A lone glycine sits in a loop among the otherwise helical residues of a site on a STAS domain-containing protein from Geodermatophilus. This protein is the target for an 83-residue minibinder. All the structures and effects described here are computational predictions, not measurements.

Target sequence: MGGVHRLSAGSEPPSGASRVVHEDAGPVLHLLGDVDGPLVGQLRAEGVDERELVAVHVASVGYIDSAGLSLLVRWAQSAARDGRPAVLRHASPRFREVLDLAGISVLSTLEDDGRA

Starting binder: SSSKDFKEFLELLESARGDKEAQEELLSKVDEAIEKIENEGKDATIEFNFKGKRYRFVFKAAKAKANLLFLDMMRDLLRDALQ

Predicted complex (target, then binder):
Amino acid sequence: MGGVHRLSAGSEPPSGASRVVHEDAGPVLHLLGDVDGPLVGQLRAEGVDERELVAVHVASVGYIDSAGLSLLVRWAQSAARDGRPAVLRHASPRFREVLDLAGISVLSTLEDDGRA
Amino acid sequence: SSSKDFKEFLELLESARGDKEAQEELLSKVDEAIEKIENEGKDATIEFNFKGKRYRFVFKAAKAKANLLFLDMMRDLLRDALQ
Repeated sequence: MGGVHRLSAGSEPPSGASRVVHEDAGPVLHLLGDVDGPLVGQLRAEGVDERELVAVHVASVGYIDSAGLSLLVRWAQSAARDGRPAVLRHASPRFREVLDLAGISVLSTLEDDGRA
Repeated sequence: SSSKDFKEFLELLESARGDKEAQEELLSKVDEAIEKIENEGKDATIEFNFKGKRYRFVFKAAKAKANLLFLDMMRDLLRDALQ
């Protein structure tokens, strides 16, 4: 027995993805696919600080659960403390339905800024 | 759960920043509400008095899907605040 039992990961790998795009106004978080506990955990491990985000881009989000929604709420609360808007870009009608279901639709800034 | 409930919860959470005892008590009430709705199929009410204001959140079992999503979000926010 050569001895090292490699521990399996305690959590599933994320099936969603994220990227931070640095714009003139500041960092913008792009979320794609499944926005859930694994993805949120990966964002934290990578050192992404939601308090610094000027916008969150959600055009390609296919699923979001309570962990993902909590990330958005923490971001919005931090922005409010700083007197900044929390701009949510390209929320699909289905994404907005999830926000309504959770009772947090007030967070949605539903402007299409023309970025394609 | 409504936009008013969400705004009131955020107000309560902000008021309780740095108050670990209050946050732990509120988290316990959220856990109890989740259990009532998810495991017992019963309505749940969270009442919380803090700094002279009474907060009351009512969660009907008939709307379990929406209410559990909201309650799970409350729990996640409180757990994050307690870190």

The binder meets the target mainly through its first and third helices. Each mutant is compared with the parent, meaning the best design so far, and its changes are carried forward only if it improves on that parent.

The change F6Y+F70Y loosens the binder's predicted hold on the target. In the parent, F6 of helix 1 rests against target V73, G103, I104, V106 and L107, whereas tyrosine reaches only target A102 and G103. Position 70, in helix 3, grazes target A102 with either ring. A hydroxyl may suit the nonpolar patch around F6 poorly, although the two changes are not separated.

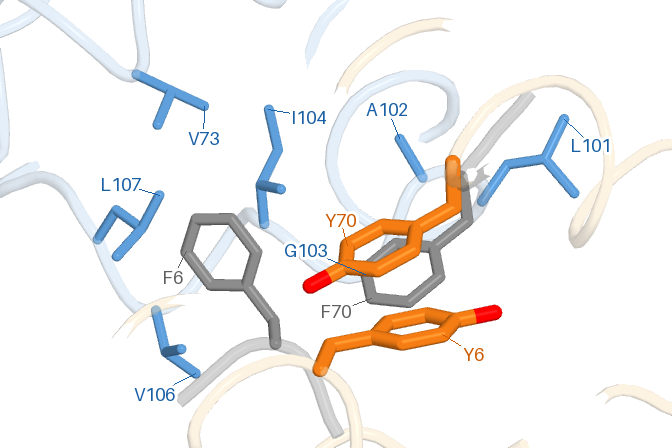
F6Y+F70Y near target V73, L101 to I104, V106 and L107, with old side chains gray, new ones orange and target residues blue. Here and below, any dashes link polar atoms that lie close in one sampled model; the text counts only contacts that most of the models share.

D76T seems, in the model, to hurt binding badly. The aspartate in helix 3 hydrogen-bonds to target S66 and the backbone of target A67, while threonine merely lies against target S70. Binder D80 also stops packing against target R74. The threonine hydroxyl probably sits too close to its own backbone to make the same bonds.

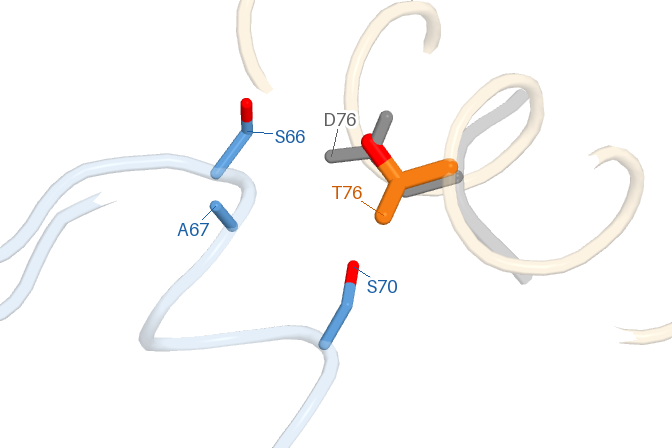
D76T beside target S66, A67 and S70.

With E14H+D80R, predicted binding is greatly diminished. In the parent, binder E14 forms a salt bridge with target R81, and binder D80 with target R44 and R74. The mutant cannot be placed reliably on the target. Removing both acids and bringing a positive charge toward two arginines is a plausible cause.

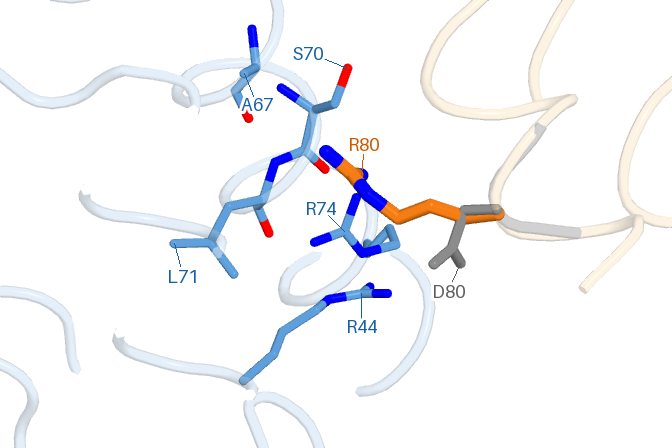
D80R, overlaid on the parent's pose, with target R44, S70 and R74.

The computed effect of A66F+D80Q is a far looser hold. The small A66 of helix 3 normally touches target L101, but the mutant has no dependable bound structure. Phenylalanine may crowd that spot, and neutral glutamine cannot replace the salt bridges of binder D80. Either could be responsible.

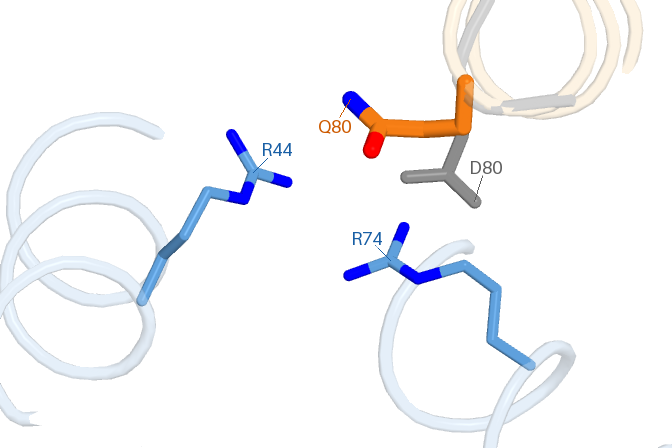
D80Q with target R44 and R74.

L69F+M73N is predicted to hurt binding severely. In the parent's third helix, L69 fits among target S66, L69, L101 and A102, while M73 touches target I104 and makes a backbone hydrogen bond to target S70. The mutant's placement is uncertain, perhaps because a bulky ring and a polar amide together disturb this largely nonpolar surface.

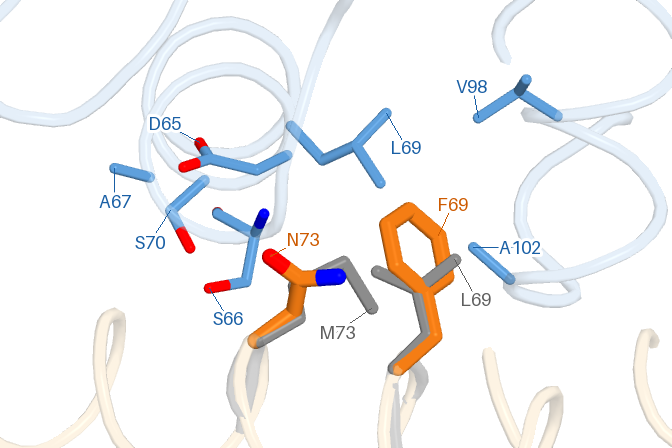
L69F+M73N, overlaid on the parent's pose, near target S66, L69, S70 and A102.

When L77Q is examined, modelled binding is sharply diminished. Binder L77, in helix 3, lies against target S70 and V73, and with glutamine no convincing complex emerges. Because this is a single change, it suggests that the position needs a hydrophobic side chain.

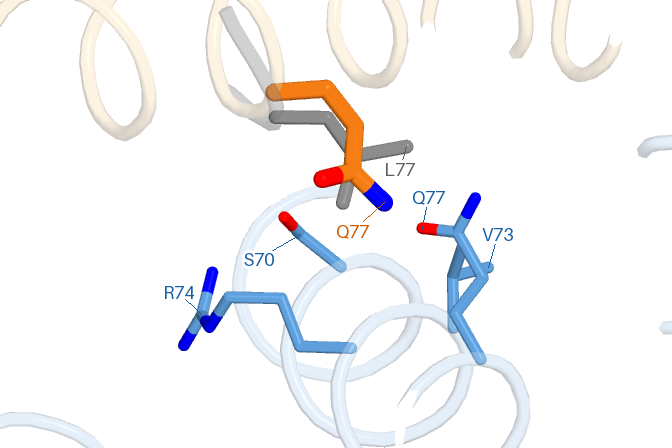
Binder L77Q facing target S70, V73, R74 and Q77.

The change L77D makes the expected hold much looser. Again the binder finds no reliable position. Burying a carboxylate where leucine meets target V73 would be costly, which fits the inference from glutamine.

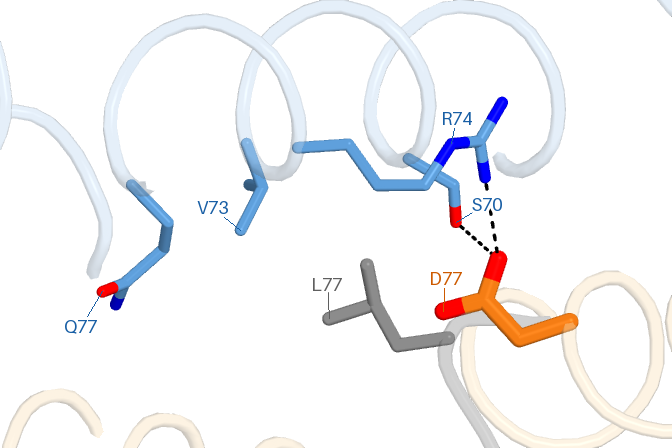
Binder L77D facing target S70, V73, R74 and Q77.

S1M+L10M seems not to matter for predicted binding. In helix 1, M10 keeps the leucine's contact with target Q77 and adds target V73, and binder S3 now meets target V106. The terminal methionine only brushes target L101 to G103. Extra contacts do not necessarily make a better design.

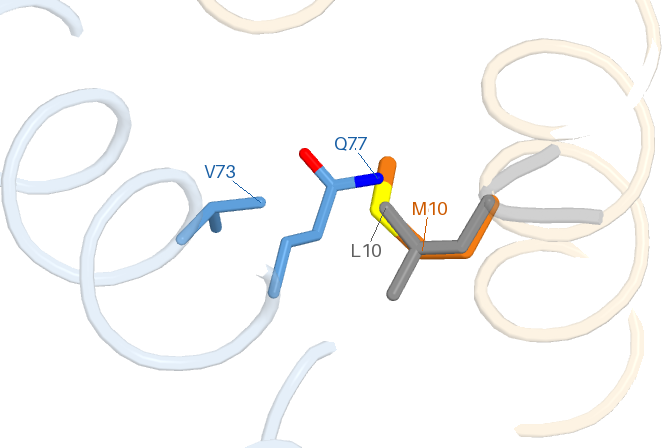
L10M beside target V73 and Q77.

With F6N+R17I, computed binding is diminished. Binder N6 hydrogen-bonds to the backbone of target A102 and still touches G103, but gives up the rest of the phenylalanine's patch. Isoleucine at loop position 17 removes both a like-charge pairing and a contact with target R81, and binder D80 no longer packs against target R74. As with tyrosine, lost hydrophobic packing at position 6 is a likely cause, though not an isolated one.

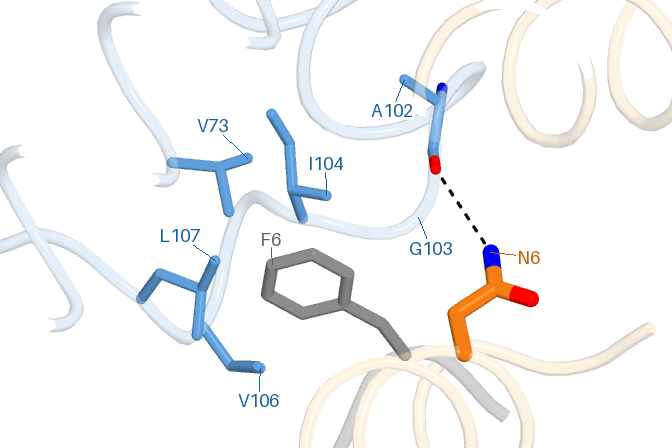
F6N near target V73, A102, G103, I104, V106 and L107.

F70V leaves the predicted hold neither tighter nor looser. Valine settles against target A102, which phenylalanine only skims, and binder S3, L10 and M73 pick up contacts. The aromatic ring at position 70 therefore appears dispensable.

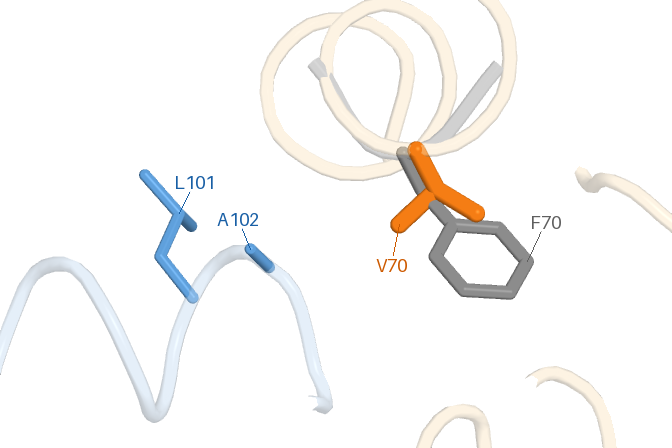
F70V beside target L101 and A102.

L69R+D76S is expected to hurt binding greatly, and yields no trustworthy complex. Arginine brings a charge to where binder L69 meets target L69, L101 and A102. Serine, like threonine, may be too short to make the hydrogen bonds of D76. Their separate shares in the loss are unknown.

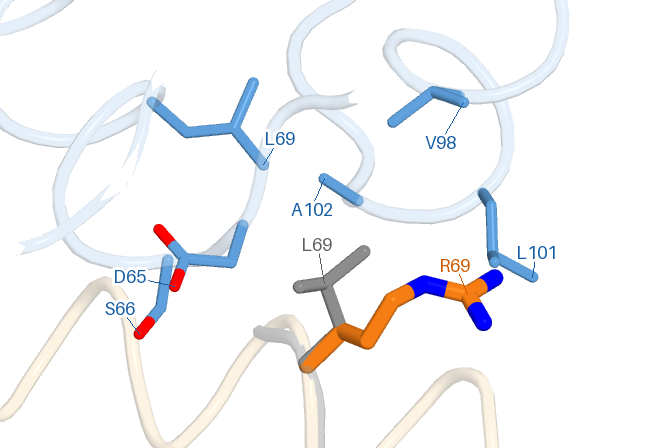
Binder L69R, overlaid on the parent's pose, among target S66, L69, L101 and A102.

When M73L is examined, modelled binding is essentially unaffected. Leucine trades the methionine's contact with target I104 and its backbone hydrogen bond for packing against target L69, S70 and V73. The position evidently accepts another nonpolar side chain, but the starting design remains the parent.

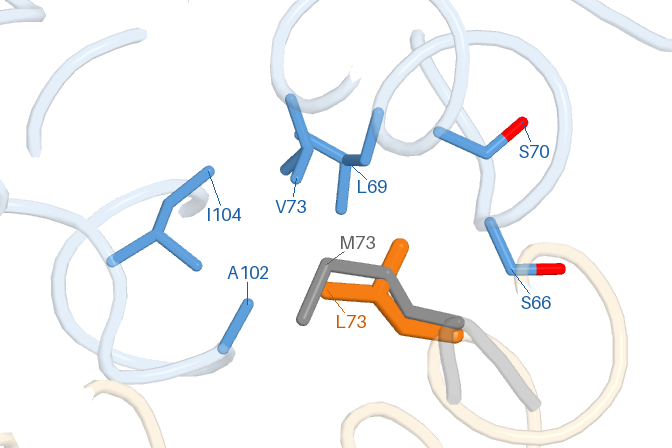
Binder M73L among target S66, L69, S70, V73 and I104.

The change M73V tightens the predicted hold. Valine gives up the same methionine interactions and sits against target S66 and L69. Binder S3 and L10 gain target V106 and V73 respectively, but they do so with leucine too, so those gains cannot explain the difference. A compact, branched, nonpolar side chain may simply fit better between the helices. This mutant becomes the parent.

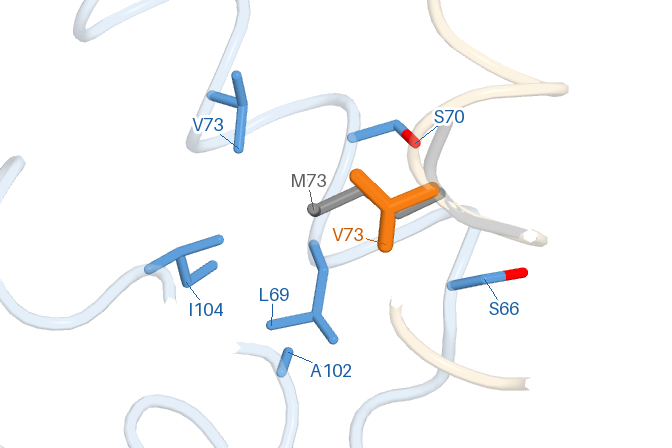
Binder M73V among target S66, L69, S70, V73 and I104.

D76N seems, by the calculation, to help binding. In the current parent, D76 hydrogen-bonds only to target S66. Asparagine keeps that bond and adds others to the S66 backbone and to target S70. An amide has the reach of aspartate, which threonine and serine lack, and it can donate hydrogen bonds as well as accept them, which probably suits these serines. The parent now carries M73V+D76N.

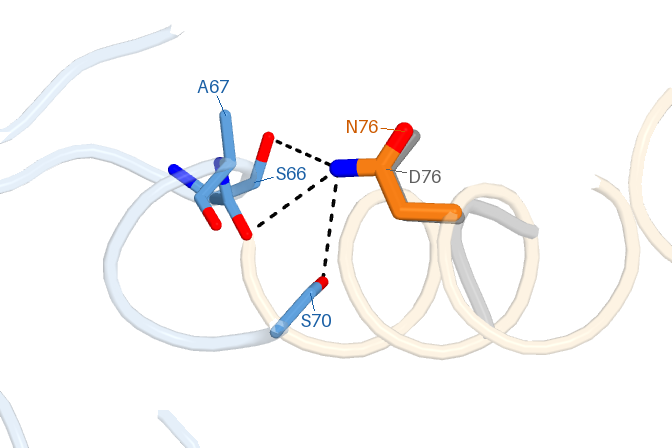
D76N beside target S66, A67 and S70.

With S1F, predicted binding is diminished. The binder's terminal serine lightly touches target D100 to G103, whereas phenylalanine finds no lasting contact. Binder F70 gains target A102, but F6 loses target L107, and K65 and A66 lose target L101. The large ring may shift how the binder sits.

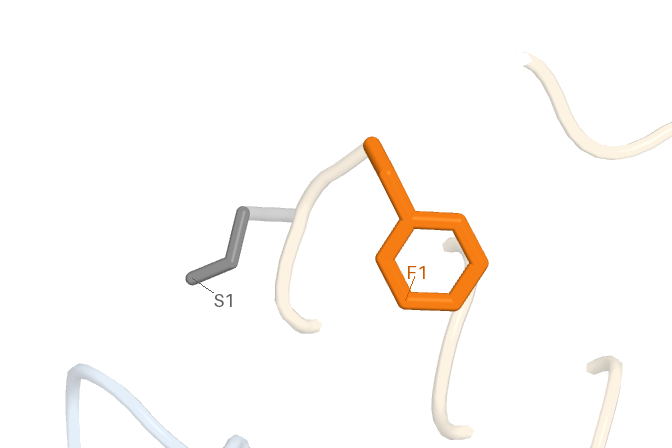
S1F, with the parent overlaid on the mutant's pose and no target residue near enough to draw.

K36R leaves the computed hold about where it was. The position lies in helix 2, and neither lysine nor arginine makes steady contact with the target, so an exchange that preserves the charge has little to act on.

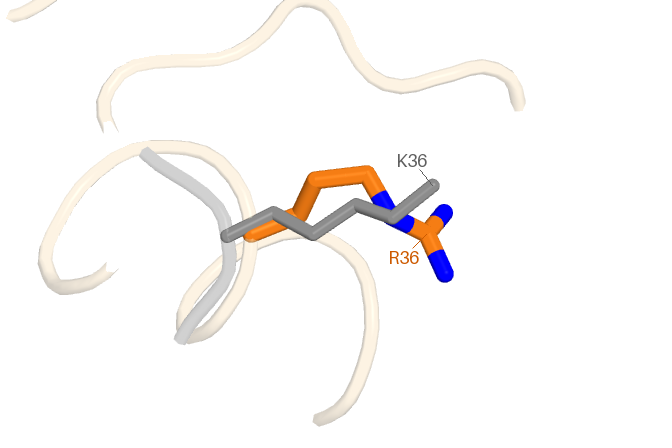
K36R, with no target residue near enough to draw.

K20R+K65R is predicted to help binding. Position 20, in helix 2, has no steady target contact before or after. Position 65, in helix 3, rests against target L101 with either side chain, and binder K7 loses its contact with target V106. These contacts do not explain the gain, and neither change can be credited alone. Both are kept.

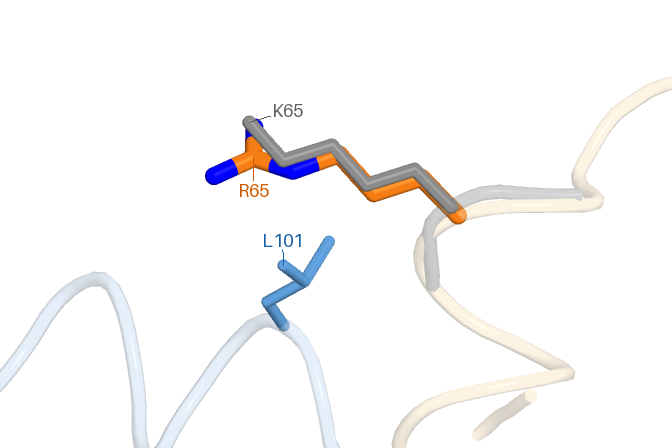
K65R beside target L101.

The best design is thus K20R+K65R+M73V+D76N. Its interface is modelled with confidence, and its predicted binding is far better than that of the starting binder.

Final binder: SSSKDFKEFLELLESARGDREAQEELLSKVDEAIEKIENEGKDATIEFNFKGKRYRFVFKAAKARANLLFLDVMRNLLRDALQ

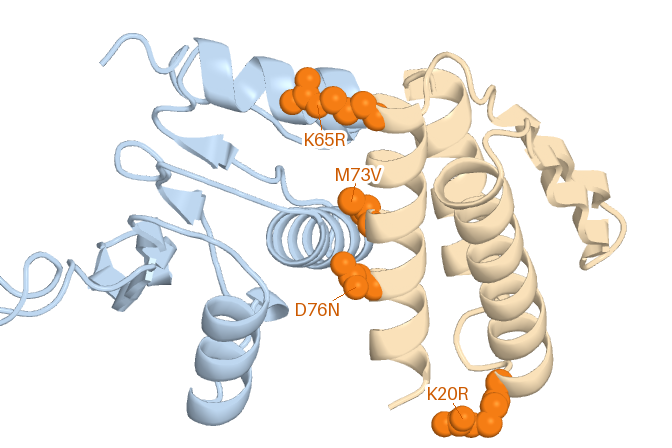
The final complex, with the target pale blue, the binder pale orange and the side chains that differ from the start as orange spheres.

Against this target, the predictions favor a helix with an aliphatic face. Binder L69, V73 and L77 cover the target helix from S66 to R74, with binder L69 also reaching target L101 and A102. Valine does better than methionine or leucine at position 73, and leucine far better than glutamine or aspartate at 77. From helix 1, phenylalanine at position 6 covers the patch around target G103 and I104.

Beside this core, the predictions favor asparagine at binder position 76 to hydrogen-bond with target S66, and acids at 80 and 14 to pair with target R44, R74 and R81. The support for binder F6, E14, L69 and D80 comes from contacts and paired changes, as does that for the arginines at 20 and 65, so it is less direct. Positions 10, 36 and 70 appear tolerant. The changes to avoid are polar residues in the nonpolar core, short hydroxyl side chains at 76, loss of the acid at 80, and a bulky ring at the N-terminus.